# Side-chain replacements in a minibinder for an archaeal cytidylate kinase

The target was an archaeal cytidylate kinase, an enzyme that phosphorylates CMP, and the sequence used may be one domain of it.

Target sequence: MIITISGMPGSGKSTVGRMLARHLKMKYYCIGDMRRKMADDLGMNLAEFNKLGEKEDFTDRQVDEFQEKLGRKEDNFVIVGRTSYHFIPHSVKIFLDVNLEEGARRIFSQKRENENFKSLQDAIESIKLRDESDAKRYLKYYGINIADPKNFDLVIDTTHMPIEKIVDKIAGFVSRERSKDF

The site was a largely helical surface bordered by a strand, with a hydrophobic middle and a charged rim. The binder was a 74-residue minibinder that laid two helices across it.

Starting binder: MKKSKKSKKSSSKAKRRALKMEFLRILKPAVMEMFLESLDDDDDDDEDDKKKLKDLKEIFKEMLKEFLEEEKKQ

At the start, the binder's first helix covered target M34, M38, L42 and F58, while its second lay over target F66 and L70 and offered glutamates to K69 and K73. All structures and outcomes here were computed, and no affinity was measured. Each round made replacements in the current lead, the best binder up to that point, and was compared with it.

## Round 1: E33W, S38W and E66W

With E33W, S38W and E66W, the binder's predicted affinity fell steeply. Binder E33 had grazed target K37, S38 had rested against target K27, and E66 had formed a salt bridge with target K69. The variant could not be placed reliably on the target. Three bulky indoles beside lysines may have suited this polar rim poorly, but no single one could be blamed.

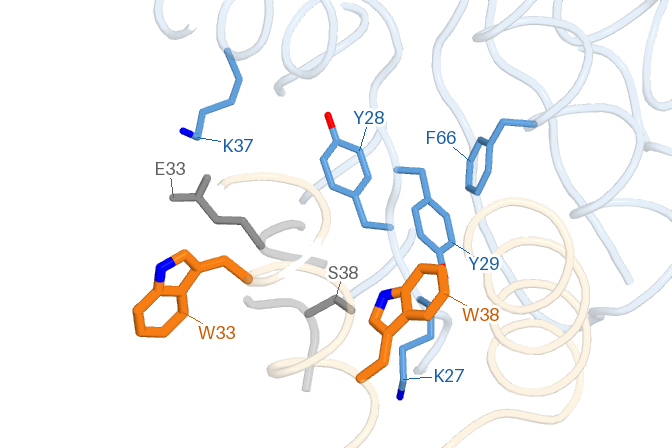
E33W and S38W overlaid on the earlier pose near target K27, Y29 and K37, with old side chains gray, new ones orange and target residues blue. In every panel, a dashed line is a polar contact in that particular model; only those that persist from model to model count as bonds in the text.

## Round 2: K3F and F23S

The K3F and F23S variant was predicted to bind far more loosely than the current lead. Binder K3 had no lasting contact, but F23 had sat among target M38, L42, F49, L52, F58 and T59. No dependable pose emerged. Losing an aromatic ring from that hydrophobic patch was a plausible cause, though the pair of changes left it unproven.

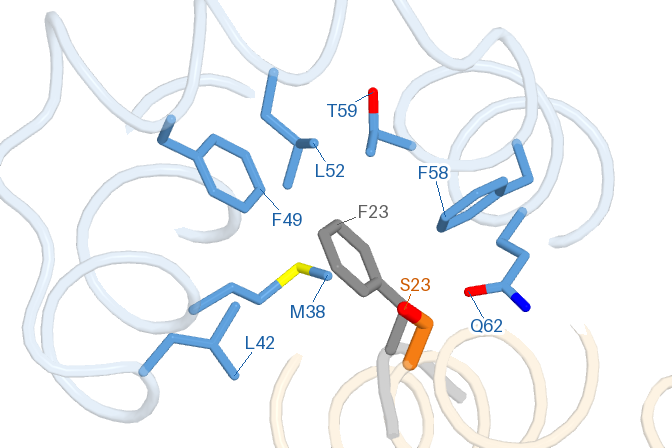
F23S overlaid on the earlier pose, among target M38, L42, F49 and F58.

## Round 3: P29D

The predicted effect of P29D was stronger binding, and it became the current lead. Neither residue at binder position 29 held a contact with the target. Nearby, binder L27 gained target V63 and binder E37 paired with target K37, while binder M34 moved from target Y29 and C30 toward K37. Proline lacks a backbone amide hydrogen and strains a helix, so removing it may have let the first helix settle better.

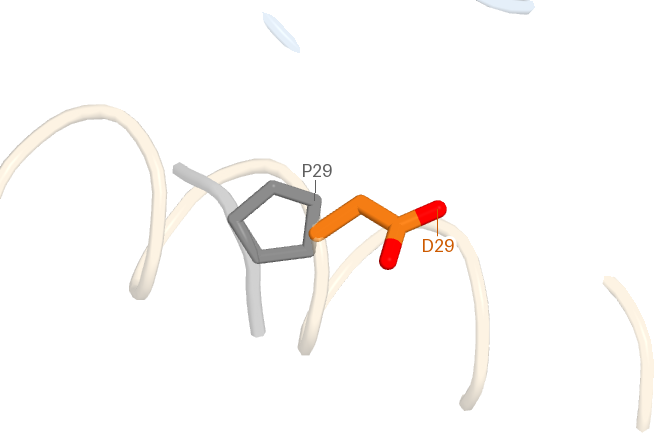
P29D, with no target residue close enough to draw.

## Round 4: E66K

When E66K was modelled, it appeared to leave binding unaffected and was not kept. Binder E66 had bridged to target K69 while lying near the like-charged target E65. The lysine bridged to E65 instead. With both charges on offer, this position apparently could pair either way.

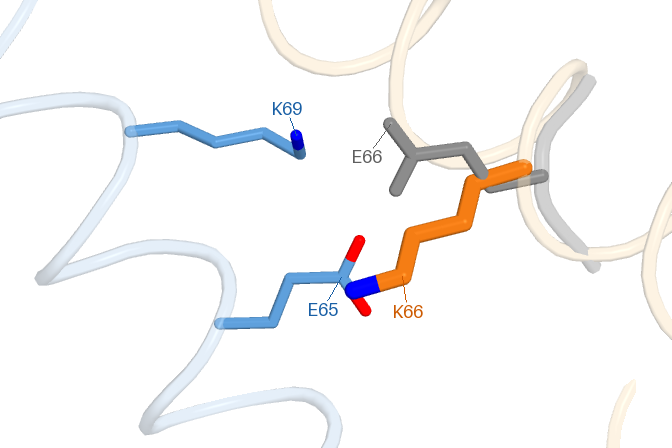
E66K beside target E65 and K69.

## Round 5: M34W, E58W and M63H

The M34W, E58W and M63H variant was compared with the current lead, and its predicted binding was worse. Binder M34 had touched target D33, M34 and K37. The tryptophan reached across target Y29, I31, M34, F66 and L70 and hydrogen-bonded to the C30 backbone. Binder H63 kept the methionine's neighbours and added a hydrogen bond to target K69.

Binder W58, however, gave up the salt bridge to target K73, and the link from binder R16 to target D57 also went. The extra packing brought no net benefit, although the three effects could not be separated.

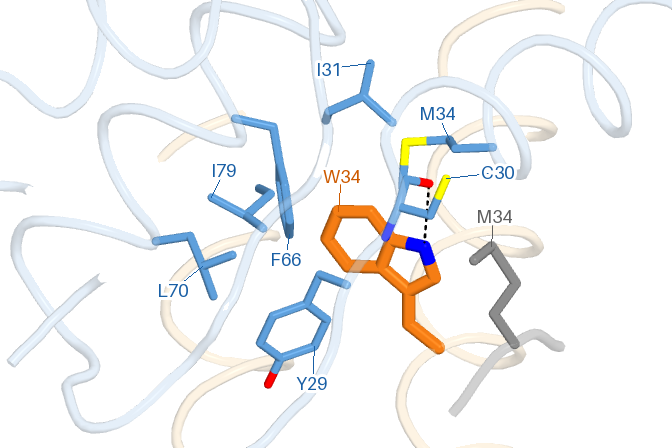
M34W among target Y29, C30, I31, M34, F66 and L70.

## Round 6: E22A, M34Q and D42T

Carrying E22A, M34Q and D42T, the binder rose in predicted affinity, and all three were carried forward. Binder position 22 had no stable contact before or after. Binder Q34 stayed against target M34 and hydrogen-bonded to the C30 backbone, while T42, in the loop between the helices, began to brush target K27. Binder salt bridges to target K37 were lost.

A slim amide seemed a reasonable match for an exposed strand backbone, and alanine favors helix. Still, tryptophan had bonded to the same backbone in a design with lower predicted affinity, so that bond alone could not be credited.

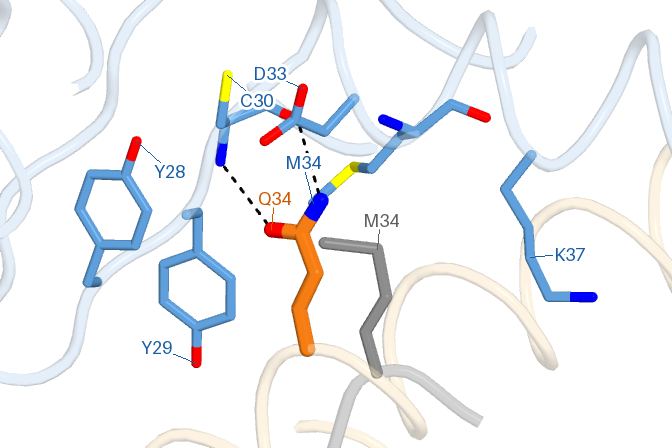
M34Q near target Y29, C30, D33 and M34.

## Round 7: K5Y and F23S

The K5Y and F23S variant was predicted to be a tighter binder and became the current lead. Binder position 5 stayed clear of the target. Binder S23 gave up most of the phenylalanine's hydrophobic contacts, but kept target F58 and hydrogen-bonded to Q62. Around it, binder L19 gained target L42, I26 gained target K37, and L27 gained target M34.

F23S had also been part of the steep predicted loss in round 2, with a different partner and an earlier lead. The intervening changes may have made the ring dispensable, allowing its neighbours to close in, but the serine was never tested alone.

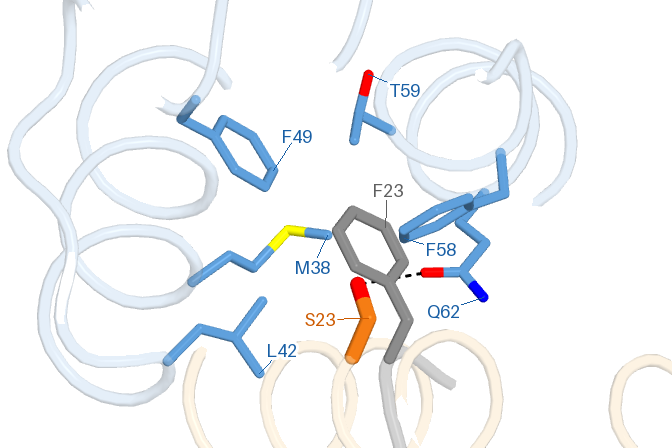
F23S with target M38, L42, F49, F58 and Q62.

## Round 8: R25Q, M63L and F67L

The expected effect of R25Q, M63L and F67L was neither stronger nor weaker binding, so the current lead stayed. Binder position 25 made no contact in either form. Binder L63 kept target E65, F66 and K69 but lost Q62, which L67 now just reached. Leucine seemed able to supply much the same nonpolar surface as methionine.

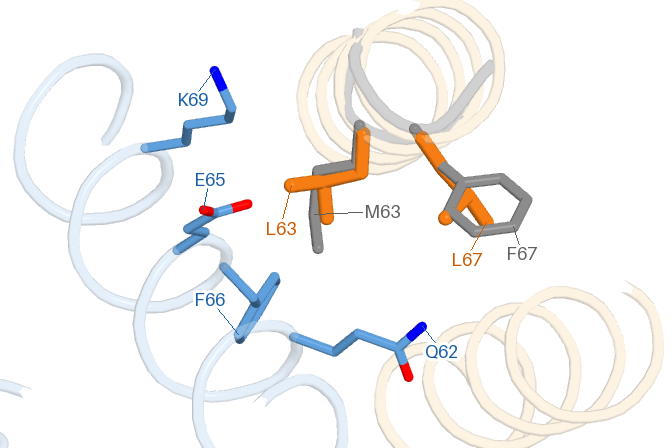
M63L and F67L near target Q62, E65, F66 and K69.

## Round 9: K3F

Modelled alone, K3F appeared to make no difference to binding and was set aside. Neither side chain engaged the target from this spot near the binder's N terminus. That pointed toward F23S as the trouble in round 2, with the caveat that the lead had since changed.

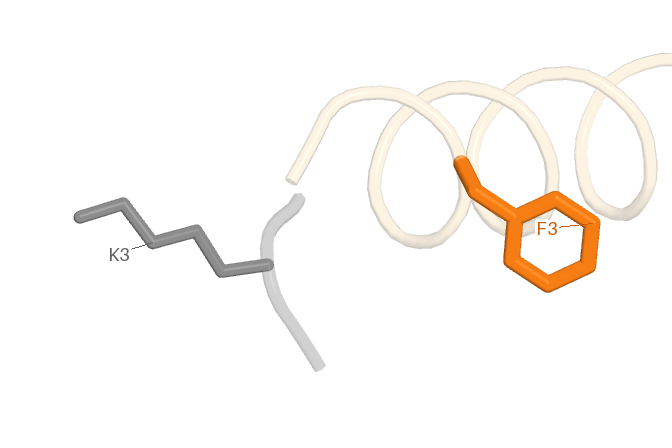
K3F, with the old binder overlaid on the new pose and no target residue close enough to draw.

## Round 10: L27F

Against the current lead, the predicted binding of L27F was far worse. Binder L27 had nestled among target M34, M38, Q62 and V63. The phenylalanine kept M38 and V63 and reached F66, but lost M34 and Q62, and the whole binder shifted. Contacts from binder D41 to target R22 and binder T42 to target K25 also disappeared. The rigid ring was probably too large for a space that leucine filled well.

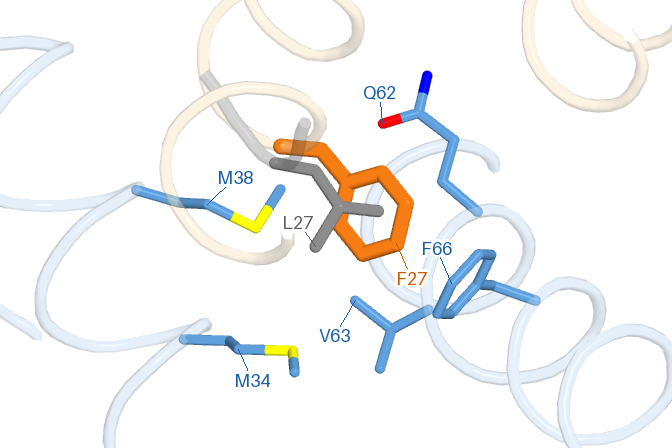
L27F among target M34, M38, Q62, V63 and F66.

## Round 11: K52F and D55S

With K52F and D55S, predicted affinity held steady, and neither was kept. Binder K52 had lain close to the like-charged target K27, and D55 close to the like-charged target E74. Binder F52 now spread over target K27, Y29, L70, E74 and F77, and S55 hydrogen-bonded to E74. These apparent gains may have been offset by binder D41 and T42 leaving target R22, K25 and M26.

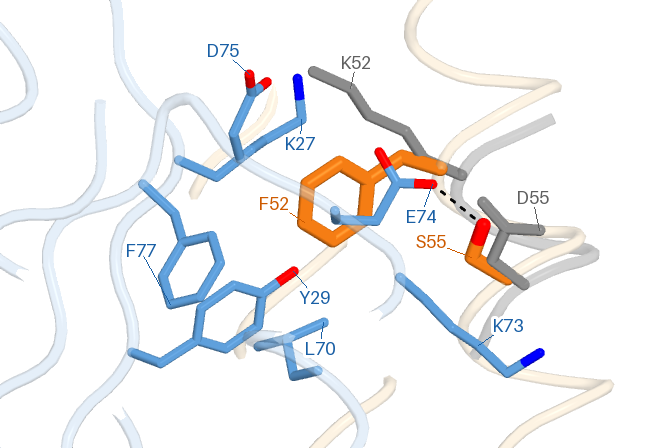
K52F and D55S near target K27, Y29, L70, E74 and F77.

## Round 12: R16Q, L27F and K51F

The R16Q, L27F and K51F variant was predicted to be looser than the current lead. Binder Q16 replaced a salt bridge to target E56 with a hydrogen bond, and F51 leaned on target L70, K73 and E74, where the lysine had hardly made contact. Binder F27 kept the leucine's partners and added target F66, but binder L19 lost target L42. Crowding at position 27 again fitted the result, though the other replacements could have contributed.

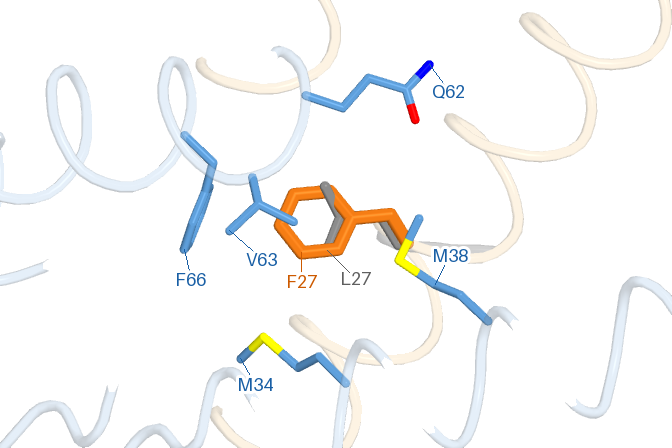
L27F beside target M34, M38, Q62, V63 and F66.

## Round 13: K52F

The predicted effect of K52F alone was much weaker binding. Binder K52 had rested on target E74, whereas the phenylalanine found no lasting partner, and the pose moved. The packing seen in round 11 therefore seemed to depend on having serine at binder position 55. Both variants lost the contacts with target R22, K25 and M26, so those losses did not explain the difference.

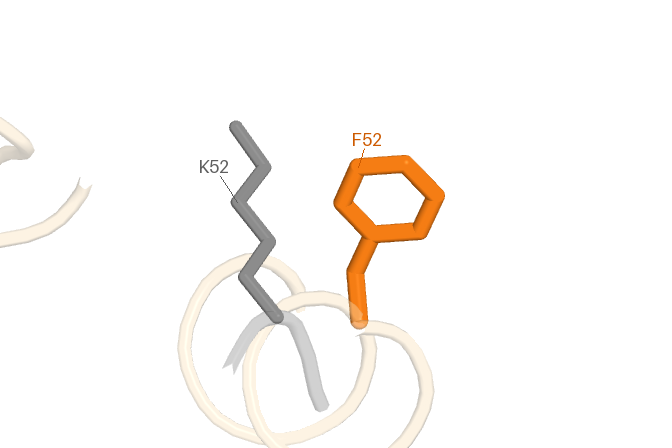
K52F, with the old binder overlaid on the new pose and no target residue near enough to show.

## Round 14: K6H and K13R

When modelled, K6H and K13R appeared to leave binding as it was, and they were dropped. Both binder positions, one in the N-terminal loop and one early in the first helix, stayed off the target before and after.

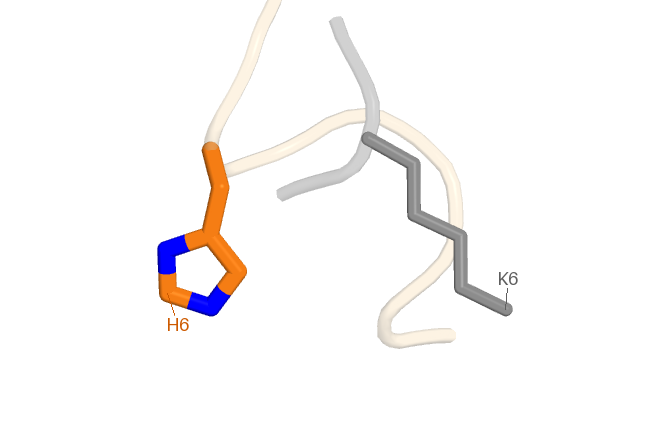
K6H, with the old binder overlaid on the new pose and no target residue within drawing range.

## Round 15: D55S

D55S was compared with the current lead, and its computed binding was equivalent. The serine exchanged a like-charge approach to target E74 for a hydrogen bond, but was not retained. Perhaps solvent already screened the repulsion at this edge of the site.

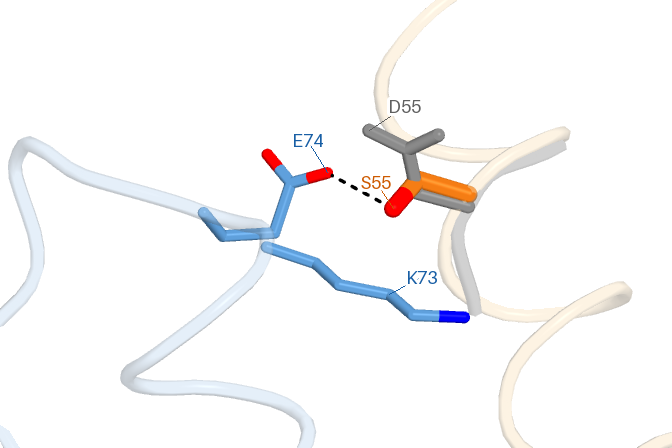
D55S beside target K73 and E74.

## Round 16: F67L

With F67L alone, expected affinity stayed level, and the current lead stood. Binder F67 had no persistent contact, and the leucine only skimmed target Q62. As in round 8, this position seemed peripheral.

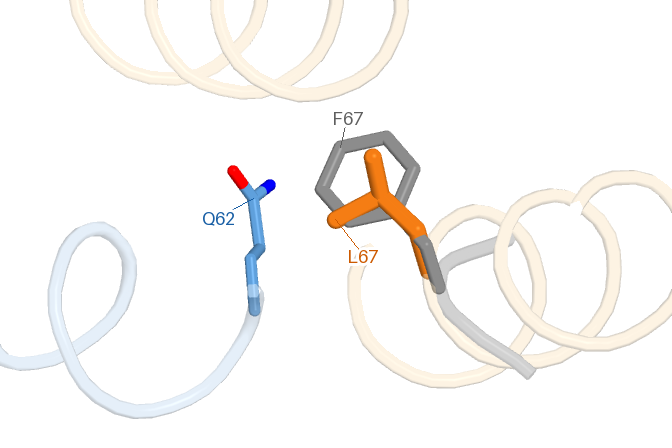
F67L near target Q62.

## Round 17: I26A and D55S

The I26A and D55S variant was predicted to be on par with the current lead and was not adopted. Binder A26 kept target M38 and D41 but lost the isoleucine's reach to K37 and L42, while S55 again hydrogen-bonded to target E74. Since D55S alone had been neutral, the bulk at position 26 probably mattered little.

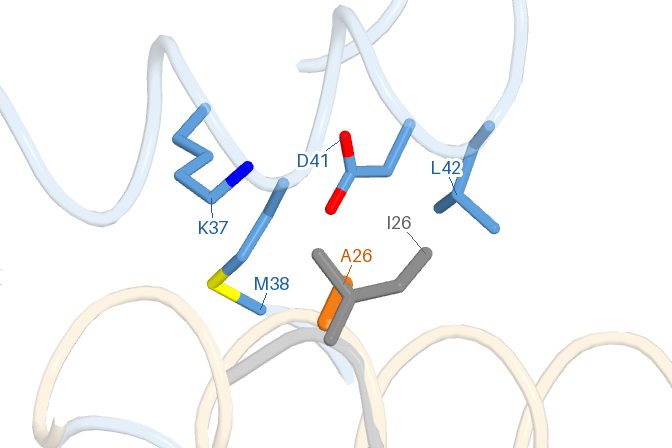
I26A near target K37, M38, D41 and L42.

## The final design

The best design was the lead from round 7, carrying K5Y, E22A, F23S, P29D, M34Q and D42T. It was predicted to bind far better than the starting binder, and its interface was modelled with confidence.

Final binder: MKKSYKSKKSSSKAKRRALKMASLRILKDAVMEQFLESLDDTDDDDEDDKKKLKDLKEIFKEMLKEFLEEEKKQ

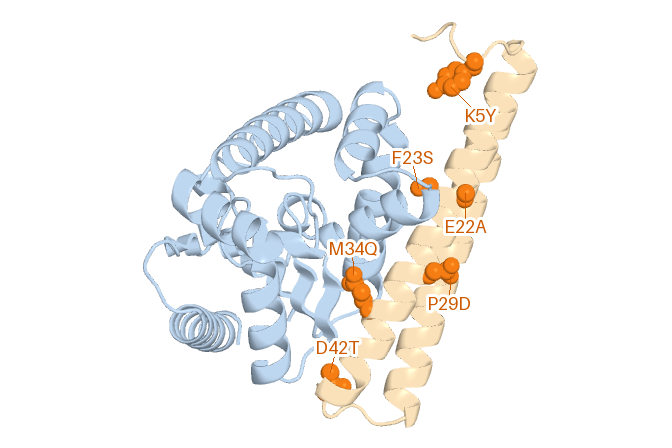
The final complex, with the target pale blue, the binder pale orange and the side chains changed from the start as orange spheres.

## What this target wants from a binder

The predictions favored a hydrophobic core with leucine at binder position 27, set against target M34, M38 and V63. Binder L19 covered target L42 and F58, while V31, L56, I59, F60 and M63 surrounded target F66. Of these, position 63 also accepted leucine, and nearby position 26 tolerated alanine.

Around that core, the best model placed polar side chains: binder S23 at target Q62, Q34 at the target C30 backbone, and T42 at target K27. Each arrived with other changes, and the serine was favored only in the later design. Binder R16 paired with target E56, and binder acids met target R22, K27, R61, K69 and K73, although position 66 took either charge.

The predictions argued against proline at binder position 29, phenylalanine at 27, phenylalanine at 52 without serine at 55, and several bulky aromatics added at once. A well-formed first helix and side chains sized to their space appeared to matter more than simply touching more of the target.